# Shaping a minibinder for a HEAT repeat protein

The target is a HEAT repeat domain-containing protein from Paenibacillaceae, or possibly one domain of it. Its site is mostly helical, mixing hydrophobic side chains with many glutamates.

Target sequence: MEIIRRLEDYICDSKIEDAISLVRHIGETKDESCLEVLLKHLTATDSNILRNEIALSLSDIGNNKAVDTLVEMLTHPKTKGSRGTLLYALEELNYIHHIATITDFIGDSSLEVSMEAFLLLEHVFDELSYEQKEKCKNILESKLKNNENEHIREALEMFE

Starting 64-residue minibinder: MAQRFKQELVAALQKVLKEGAIDDFDDEVIDGLPDKTMDQLRKILKKLYRGDYDLDDIPKAIAA

Co-folded model of the target and the binder:
Amino acid sequence: MEIIRRLEDYICDSKIEDAISLVRHIGETKDESCLEVLLKHLTATDSNILRNEIALSLSDIGNNKAVDTLVEMLTHPKTKGSRGTLLYALEELNYIHHIATITDFIGDSSLEVSMEAFLLLEHVFDELSYEQKEKCKNILESKLKNNENEHIREALEMFE
Amino acid sequence: MAQRFKQELVAALQKVLKEGAIDDFDDEVIDGLPDKTMDQLRKILKKLYRGDYDLDDIPKAIAA
């Protein structure tokens, strides 16, 4: 309760560095009572730095309720240029139902985004259904047809 | 499988750390990055995120 009020006050007062420090503490302590306030500000903030720290805190908490919101923000226009941490934050969560969306980031101009998406696909590859594998393969083949890309070619090797 | 990504990540980290002149990363540490695992390299990258640079686009850190 008091931690939630402090976080809301820091954000309301644009004290972003104080908000980041508190969010980091919430993640370090795995404070599930903060789950909803973190999800609210994951979507509401225009600060890439605060959003990324919230994503890391959500990952540390480890509650799969964060997955849909993280993926929503991953594809949101306002996160363009700052998506690597969102992908990284998914690693410890149950993201498999979003694998096609994640796969579409392989070959991104950002090395971090392409790499993190590749690793997420690799991690769950053997757990994917036939339908999921076919969808991911089709996404990668379509992307490669439009532009030559070594990251996409390497990902397609998983399907061989 | 991820060998290409590791090579690219090592090269990018070496460039950023040398250009940034970050005191915690002397030349021996930077030259030793190829010997680290992918997980160790990804942790270094996260540490840099919490610094002054936006590592989703390293060229943006150079451009105004």
């Amino acid at each position: 309760m008091e931690i939630i009020r402090r976080l809301e006050d820091y954000i309301c007062d644009s004290k972003i560095e104080d908000a980041i420090s508190l969010v980091r503490h919430i993640g370090e302590t795995k404070d599930e009572s903060c789950l909803e306030v973190l999800l609210k500000h994951l979507t509401a903030t225009d600060s890439n730095i605060l959003r990324n720290e919230i994503a890391l805190s959500l990952s540390d908490i480890g509650n799969n309720k964060a997955v849909d919101t993280l993926v929503e923000m991953l594809t949101h226009p306002k996160t363009k240029g700052s998506r690597g941490t969102l992908l990284y934050a998914l690693e410890e969560l149950n993201y498999i139902h979003h694998i096609a969306t994640i796969t579409d980031f392989i070959g991104d101009s950002s090395l971090e985004v392409s790499m993190e998406a590749f690793l997420l696909l690799e991690h769950v590859f053997d757990e994917l259904s036939y339908e999921q594998k076919e969808k991911c393969k089709n996404i990668l083949e379509s992307k490669l047809k439009n532009n030559e890309n070594e990251h996409i070619r390497e990902a397609l090797e998983m399907f061989e | 499988m991820a060998q290409r990504f590791k090579q690219e990540l090592v090269a990018a980290l070496q460039k950023v750390l040398k250009e940034g002149a970050i005191d915690d990363f002397d030349d021996e540490v930077i030259d030793g990055l190829p010997d680290k695992t992918m997980d160790q390299l990804r942790k270094i990258l996260k540490k840099l995120y919490r610094g002054d640079y936006d590592l989703d686009d390293i060229p943006k850190a150079i451009a105004a």

All structures and outcomes here are computed predictions, not laboratory measurements. Each round mutates the best binder so far, called the parent sequence.

## 1. F5Q, E8A, K46W

In binder helix 1, Phe5 nestles among target Leu111, Ser114, Met115, Phe118 and His151, while Glu8 hydrogen-bonds to that histidine. In helix 3, Lys46 pairs with target Glu112. Is this variant predicted to bind better than the parent sequence?

Result: No, far worse. No reliable binding arrangement emerges. Losing aromatic packing and polar partnerships together may explain it.

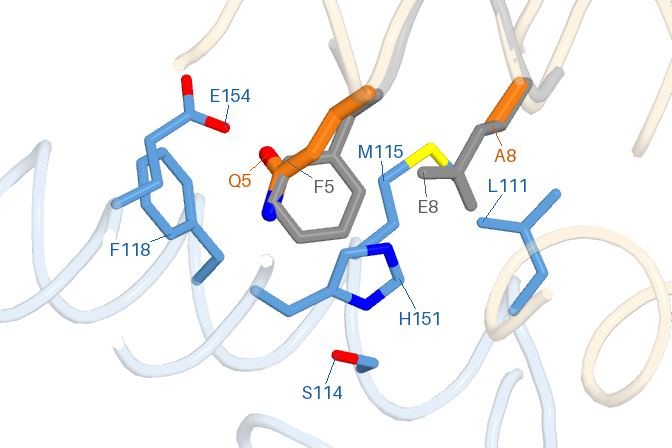
F5Q and E8A overlaid on the earlier pose near target Leu111, Phe118 and His151, with old side chains gray, new ones orange and target residues blue. The close-ups each come from a single predicted structure, whose polar contacts are dashed; the text counts only contacts that most of the models share.

## 2. E8Y, R42N, D56Y

Binder Glu8 touches target Leu111 and His151. Arg42, in helix 3, forms salt bridges with target Glu91 and Glu116, and loop residue Asp56 grazes target Gly81 and Ser110. Gain, loss or no real change?

Result: A large predicted loss, with the binder's placement uncertain. Short, neutral asparagine probably cannot bridge those glutamates, though the other mutations may contribute.

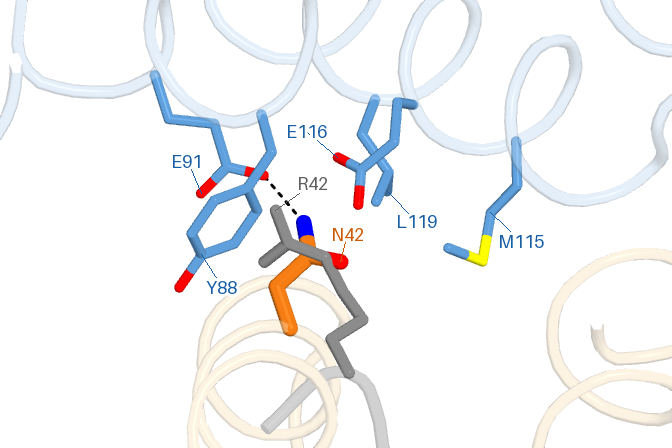
R42N beside target Tyr88, Glu91 and Glu116.

## 3. F5M, L45A, D54K

Binder Phe5 fills the patch around target Met115, Leu45 in helix 3 leans on target Glu112, and loop residue Asp54 has no lasting contact. What's the verdict?

Result: Unfavorable, with weaker predicted binding. Met5 keeps target Met115, Phe118 and His151 but loses Leu111 and Ser114. Binder Ala45 loses contact, and Glu8 stops packing against target His151. Thinner packing is the likely cost.

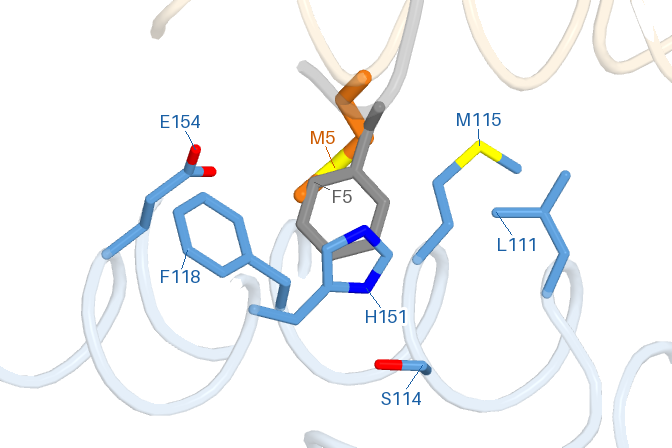
F5M among target Leu111, Ser114, Met115 and Phe118.

## 4. K60E, A64S

Lys60 and Ala64 lie in the binder's terminal loop, and neither steadily touches the target. Should we expect a better binder?

Result: Yes, predicted binding improves, and both mutations join the parent sequence. Neither makes steady contact, but binder Arg50 gains a backbone hydrogen bond with target Arg24. Any effect seems indirect, and the contacts do not reveal how it arises.

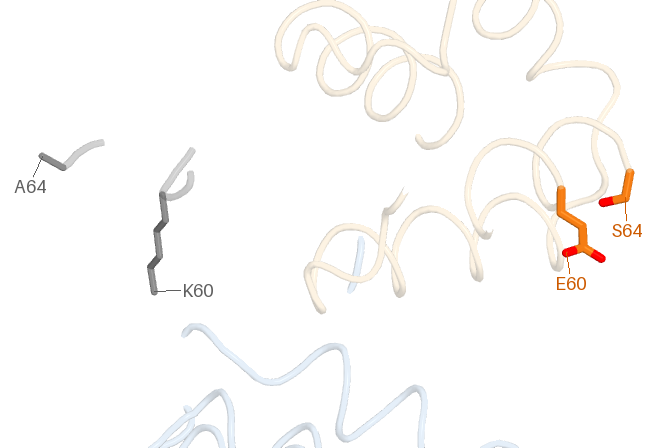
K60E and A64S, with the old binder overlaid on the new pose and no target residue close enough to draw.

## 5. L9F, A63D

Leu9, in binder helix 1, rests against target Met115, while Ala63 in the terminal loop has no steady partner. Does binding gain, lose or hold?

Result: A large predicted loss. Phe9 reaches target Leu111 as well as Met115, and Asp63 brushes target Ser110. These contacts do not explain the drop, though crowding or added negative charge might.

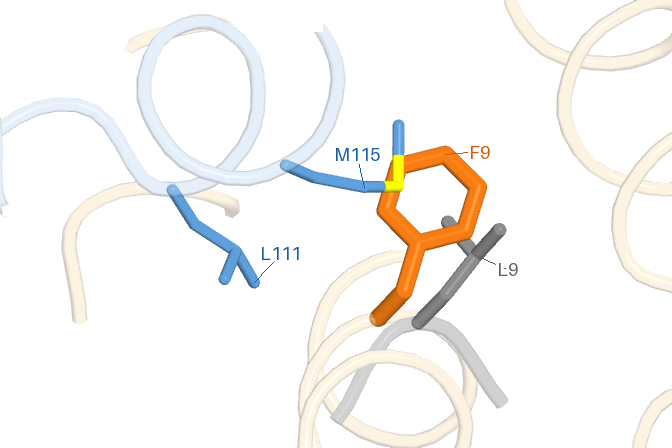
L9F beside target Leu111 and Met115.

## 6. E8L, Y49W

Binder Glu8 hydrogen-bonds to target His151, and Tyr49 in helix 3 lies against target Glu112. What's the verdict on this pair?

Result: Unfavorable, with far weaker predicted binding and no dependable placement. Leucine cannot keep the hydrogen bond, and tryptophan may be too bulky.

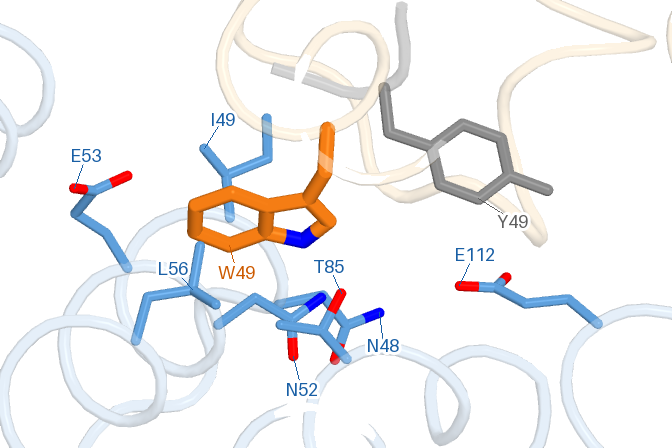
Y49W near target Asn52, Thr85 and Glu112.

## 7. F5Y, L9K

Binder Phe5 and Leu9 both press against target Met115. Do tyrosine and lysine make a better binder?

Result: No, a far poorer one is predicted, without a convincing fit. A hydroxyl and a charge are probably costly to bury against this hydrophobic surface.

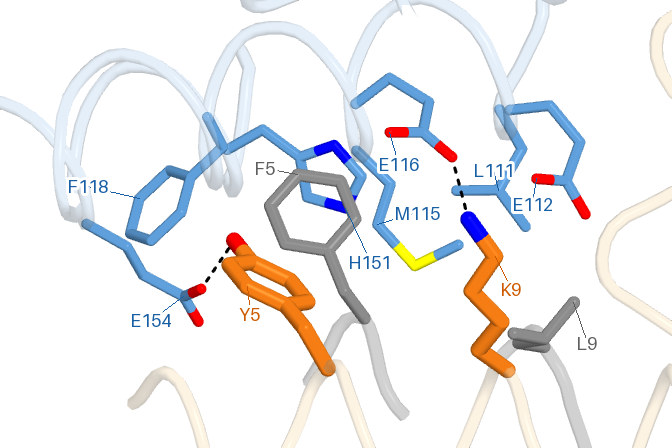
F5Y and L9K near target Leu111, Met115 and Phe118.

## 8. F5P, R50E

Binder Phe5 occupies the hydrophobic patch. Arg50, in helix 3, touches target Arg24 and Leu56 and forms a salt bridge with Glu53. Gain, loss or no real change?

Result: A large predicted loss, leaving the complex uncertain. Proline may disturb helix 1, while glutamate would face a like charge.

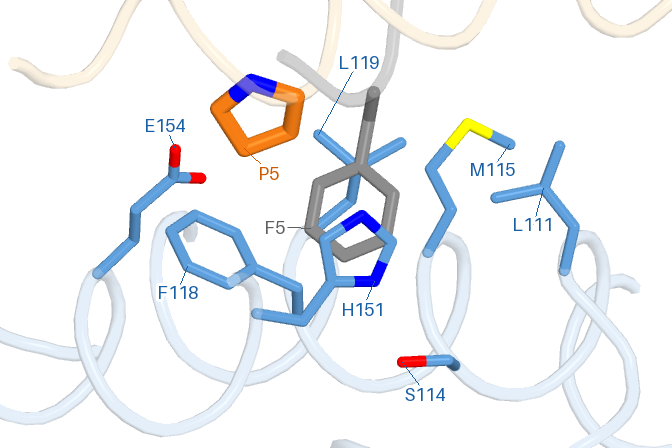
F5P near target Met115, Phe118 and His151.

## 9. A2I, R4Q, L45Q

Ala2, in the binder's opening loop, touches target Phe118. Arg4 in helix 1 pairs with target Glu150 and Glu154, and Leu45 meets target Glu112. What's the verdict?

Result: Unfavorable. Computed binding is much weaker, with no trustworthy arrangement. Neutralizing Arg4 is a plausible cause, but it is not tested alone.

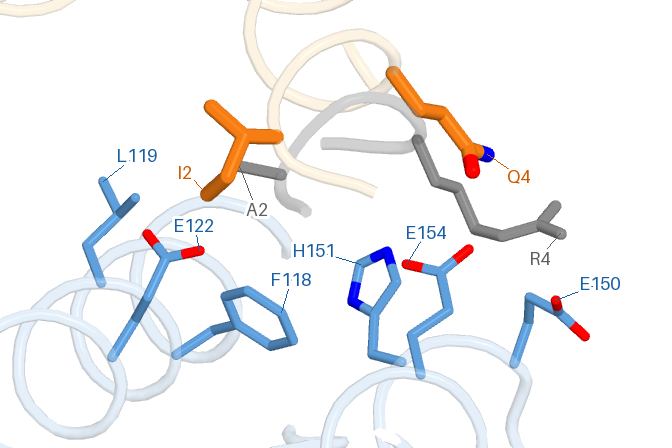
R4Q and A2I near target Phe118, Glu150 and Glu154.

## 10. M1A, F5Y

Met1, at the binder's tip, contacts target Phe118, Glu122 and Met158, and Phe5 shares that phenylalanine. Does this variant beat the parent sequence?

Result: No, its predicted binding is far poorer and its position unclear. Alanine probably sacrifices packing, and tyrosine's hydroxyl may again fit badly.

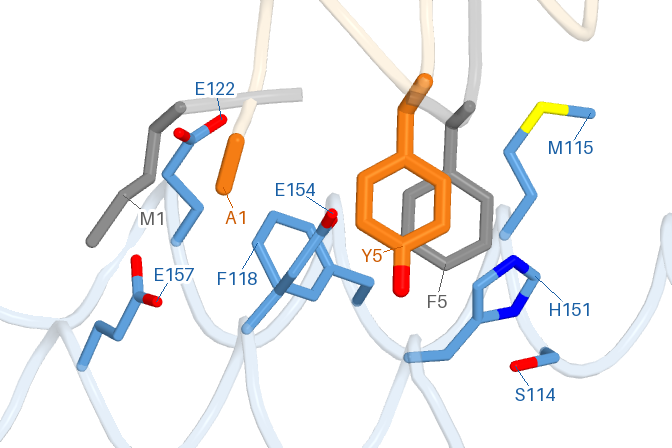
F5Y and M1A near target Met115, Phe118 and Glu122.

## 11. L45A, R50D

Binder Leu45 touches target Glu112, and Arg50 pairs with target Glu53. Say we shorten both and reverse the charge. Gain, loss or neither?

Result: A large predicted loss, with no reliable docking. Aspartate likely repels target Glu53, while alanine offers less packing surface.

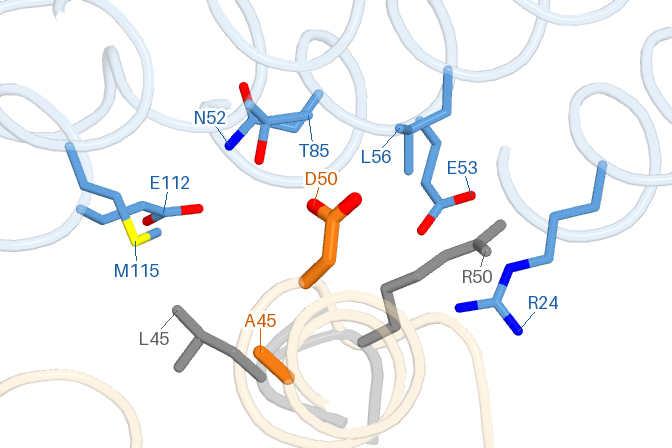
R50D and L45A overlaid on the earlier pose near target Arg24, Glu53 and Glu112.

## 12. F5V, R42K, K43V

Binder Phe5 covers the hydrophobic patch. Arg42 bridges target Glu91 and Glu116 and lies along Tyr88, which its helix neighbor Lys43 only skims. What's the verdict?

Result: Unfavorable, with far weaker modelled binding and no settled orientation. Valine may underfill the patch, and lysine keeps arginine's charge without its broad hydrogen-bonding group.

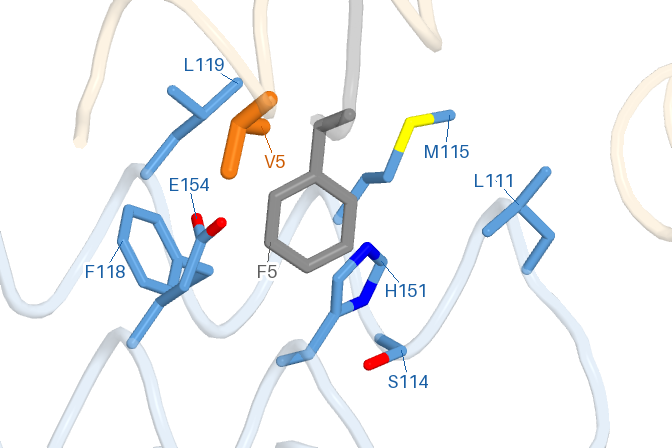
F5V near target Leu111, Met115 and Phe118.

## 13. Q3H, R50E

Gln3, in binder helix 1, grazes target Glu154, while Arg50 engages target Arg24, Glu53 and Leu56. Is this version the better binder?

Result: No, it is predicted to be poorer. His3 keeps the glancing contact. Glu50 loses arginine's interactions and sits near target Glu53, so charge reversal is the likelier cause.

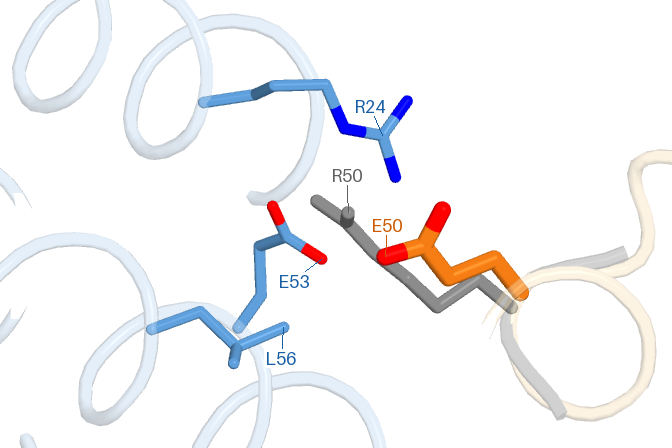
R50E beside target Arg24, Glu53 and Leu56.

## 14. M1R, E8S, K46I

Binder Met1 touches target Phe118, and Glu8 bonds to target His151. Lys46 rests on target Leu56 and Tyr88, with polar links to Thr85 and Glu112. Gain, loss or no real change?

Result: A large predicted loss. The binder cannot be placed with confidence, and weakened contacts at any of these positions could be responsible.

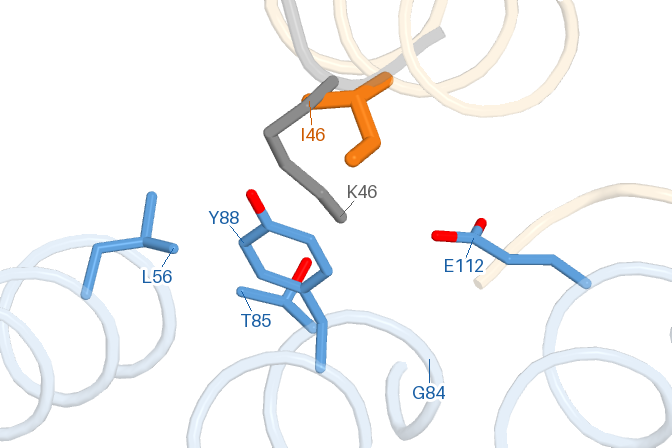
K46I near target Leu56, Thr85, Tyr88 and Glu112.

## 15. R4W, F5I

Binder Arg4 pairs with target Glu150 and Glu154, beside the patch holding Phe5. What's the verdict?

Result: Unfavorable, with much weaker predicted binding. The binder shifts. Trp4 meets target His151 and Glu154 without salt bridges, and Ile5 retains only target Met115 and Phe118. Binder Lys46 loses its polar links and Arg42 leaves target Met115, suggesting that changes in helix 1 unsettle helix 3.

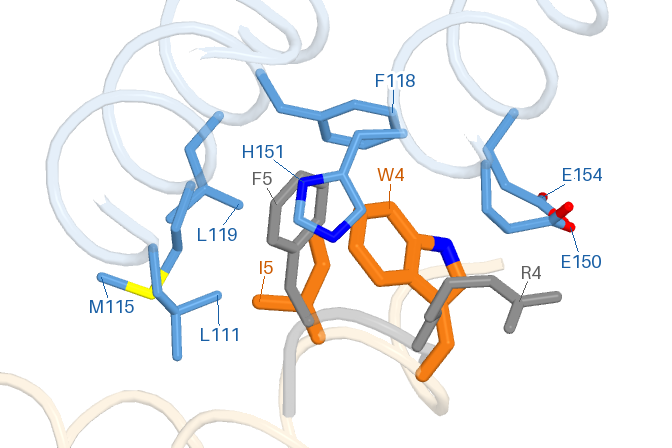
F5I and R4W near target Phe118, His151 and Glu154.

## 16. F5E, R50E

Binder Phe5 sits against target Met115 and Phe118, and Arg50 against target Glu53. Does glutamate at both positions make a better binder?

Result: No, predicted binding is far poorer, with no clear fit. A buried charge probably compounds repulsion from the acidic surface.

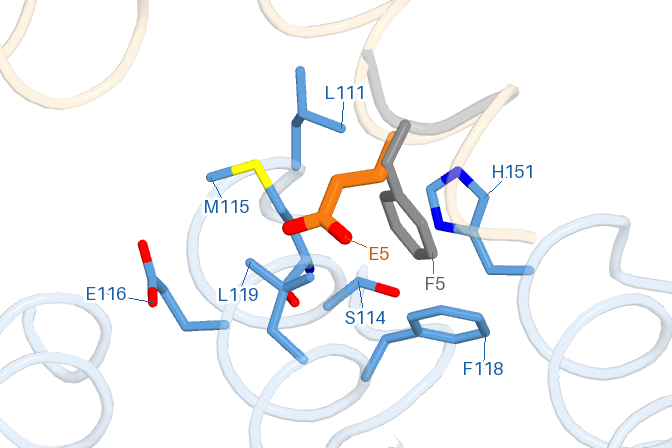
F5E overlaid on the earlier pose near target Met115, Glu116 and Phe118.

## 17. K46L, Y49M, D52T

Binder Lys46 contacts target Leu56, Thr85, Tyr88 and Glu112. Tyr49 leans on that same glutamate, and loop residue Asp52 pairs with target Arg24. Gain, loss or no real change?

Result: A predicted gain, and all three mutations are kept. Leu46 retains packing against target Leu56 and Tyr88 without lysine's polar links. Met49 only brushes target Glu112, and Thr52 has no steady contact. The contacts alone do not explain the gain, though leucine may be cheaper to bury than lysine.

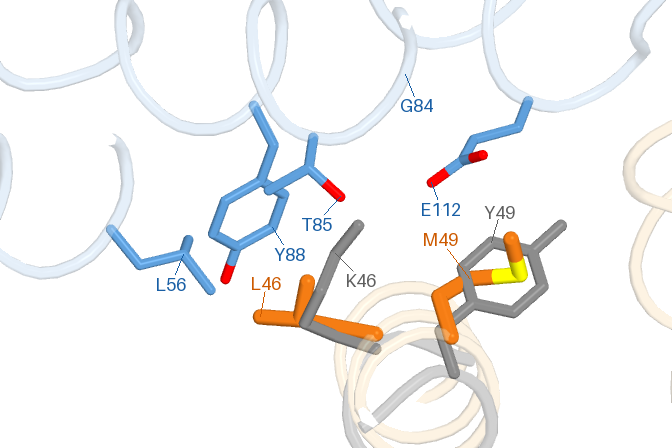
K46L and Y49M near target Leu56, Tyr88 and Glu112.

## What this target wants

The best design carries K46L, Y49M, D52T, K60E and A64S. It is predicted to bind far better than the start, with a confidently modelled interface.

Final sequence: MAQRFKQELVAALQKVLKEGAIDDFDDEVIDGLPDKTMDQLRKILLKLMRGTYDLDDIPEAIAS

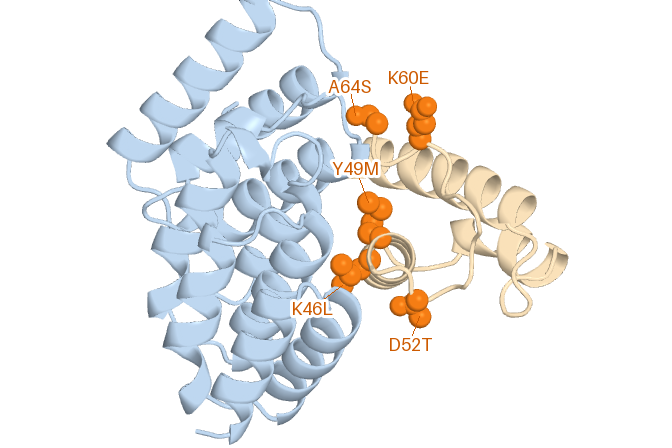
The final complex, with the target pale blue, the binder pale orange and side chains changed from the start as orange spheres.

Around binder helix 1, the predictions favor hydrophobic coverage of target Leu111, Met115 and Phe118, with Phe5 central and Met1 and Leu9 alongside. Binder Arg4 adds salt bridges to target Glu150 and Glu154, and Glu8 hydrogen-bonds to target His151.

In helix 3, they favor Arg42 facing target Glu91 and Glu116, and Arg50 facing target Glu53. Leucines supply packing, Leu45 against target Glu112 and Leu46 against target Leu56 and Tyr88.

The predictions argue against replacing binder Phe5, placing an acid at position 50, or giving up Arg4, Glu8, Leu9, Arg42 or Leu45. Because every round combines mutations, each single-position preference remains an inference.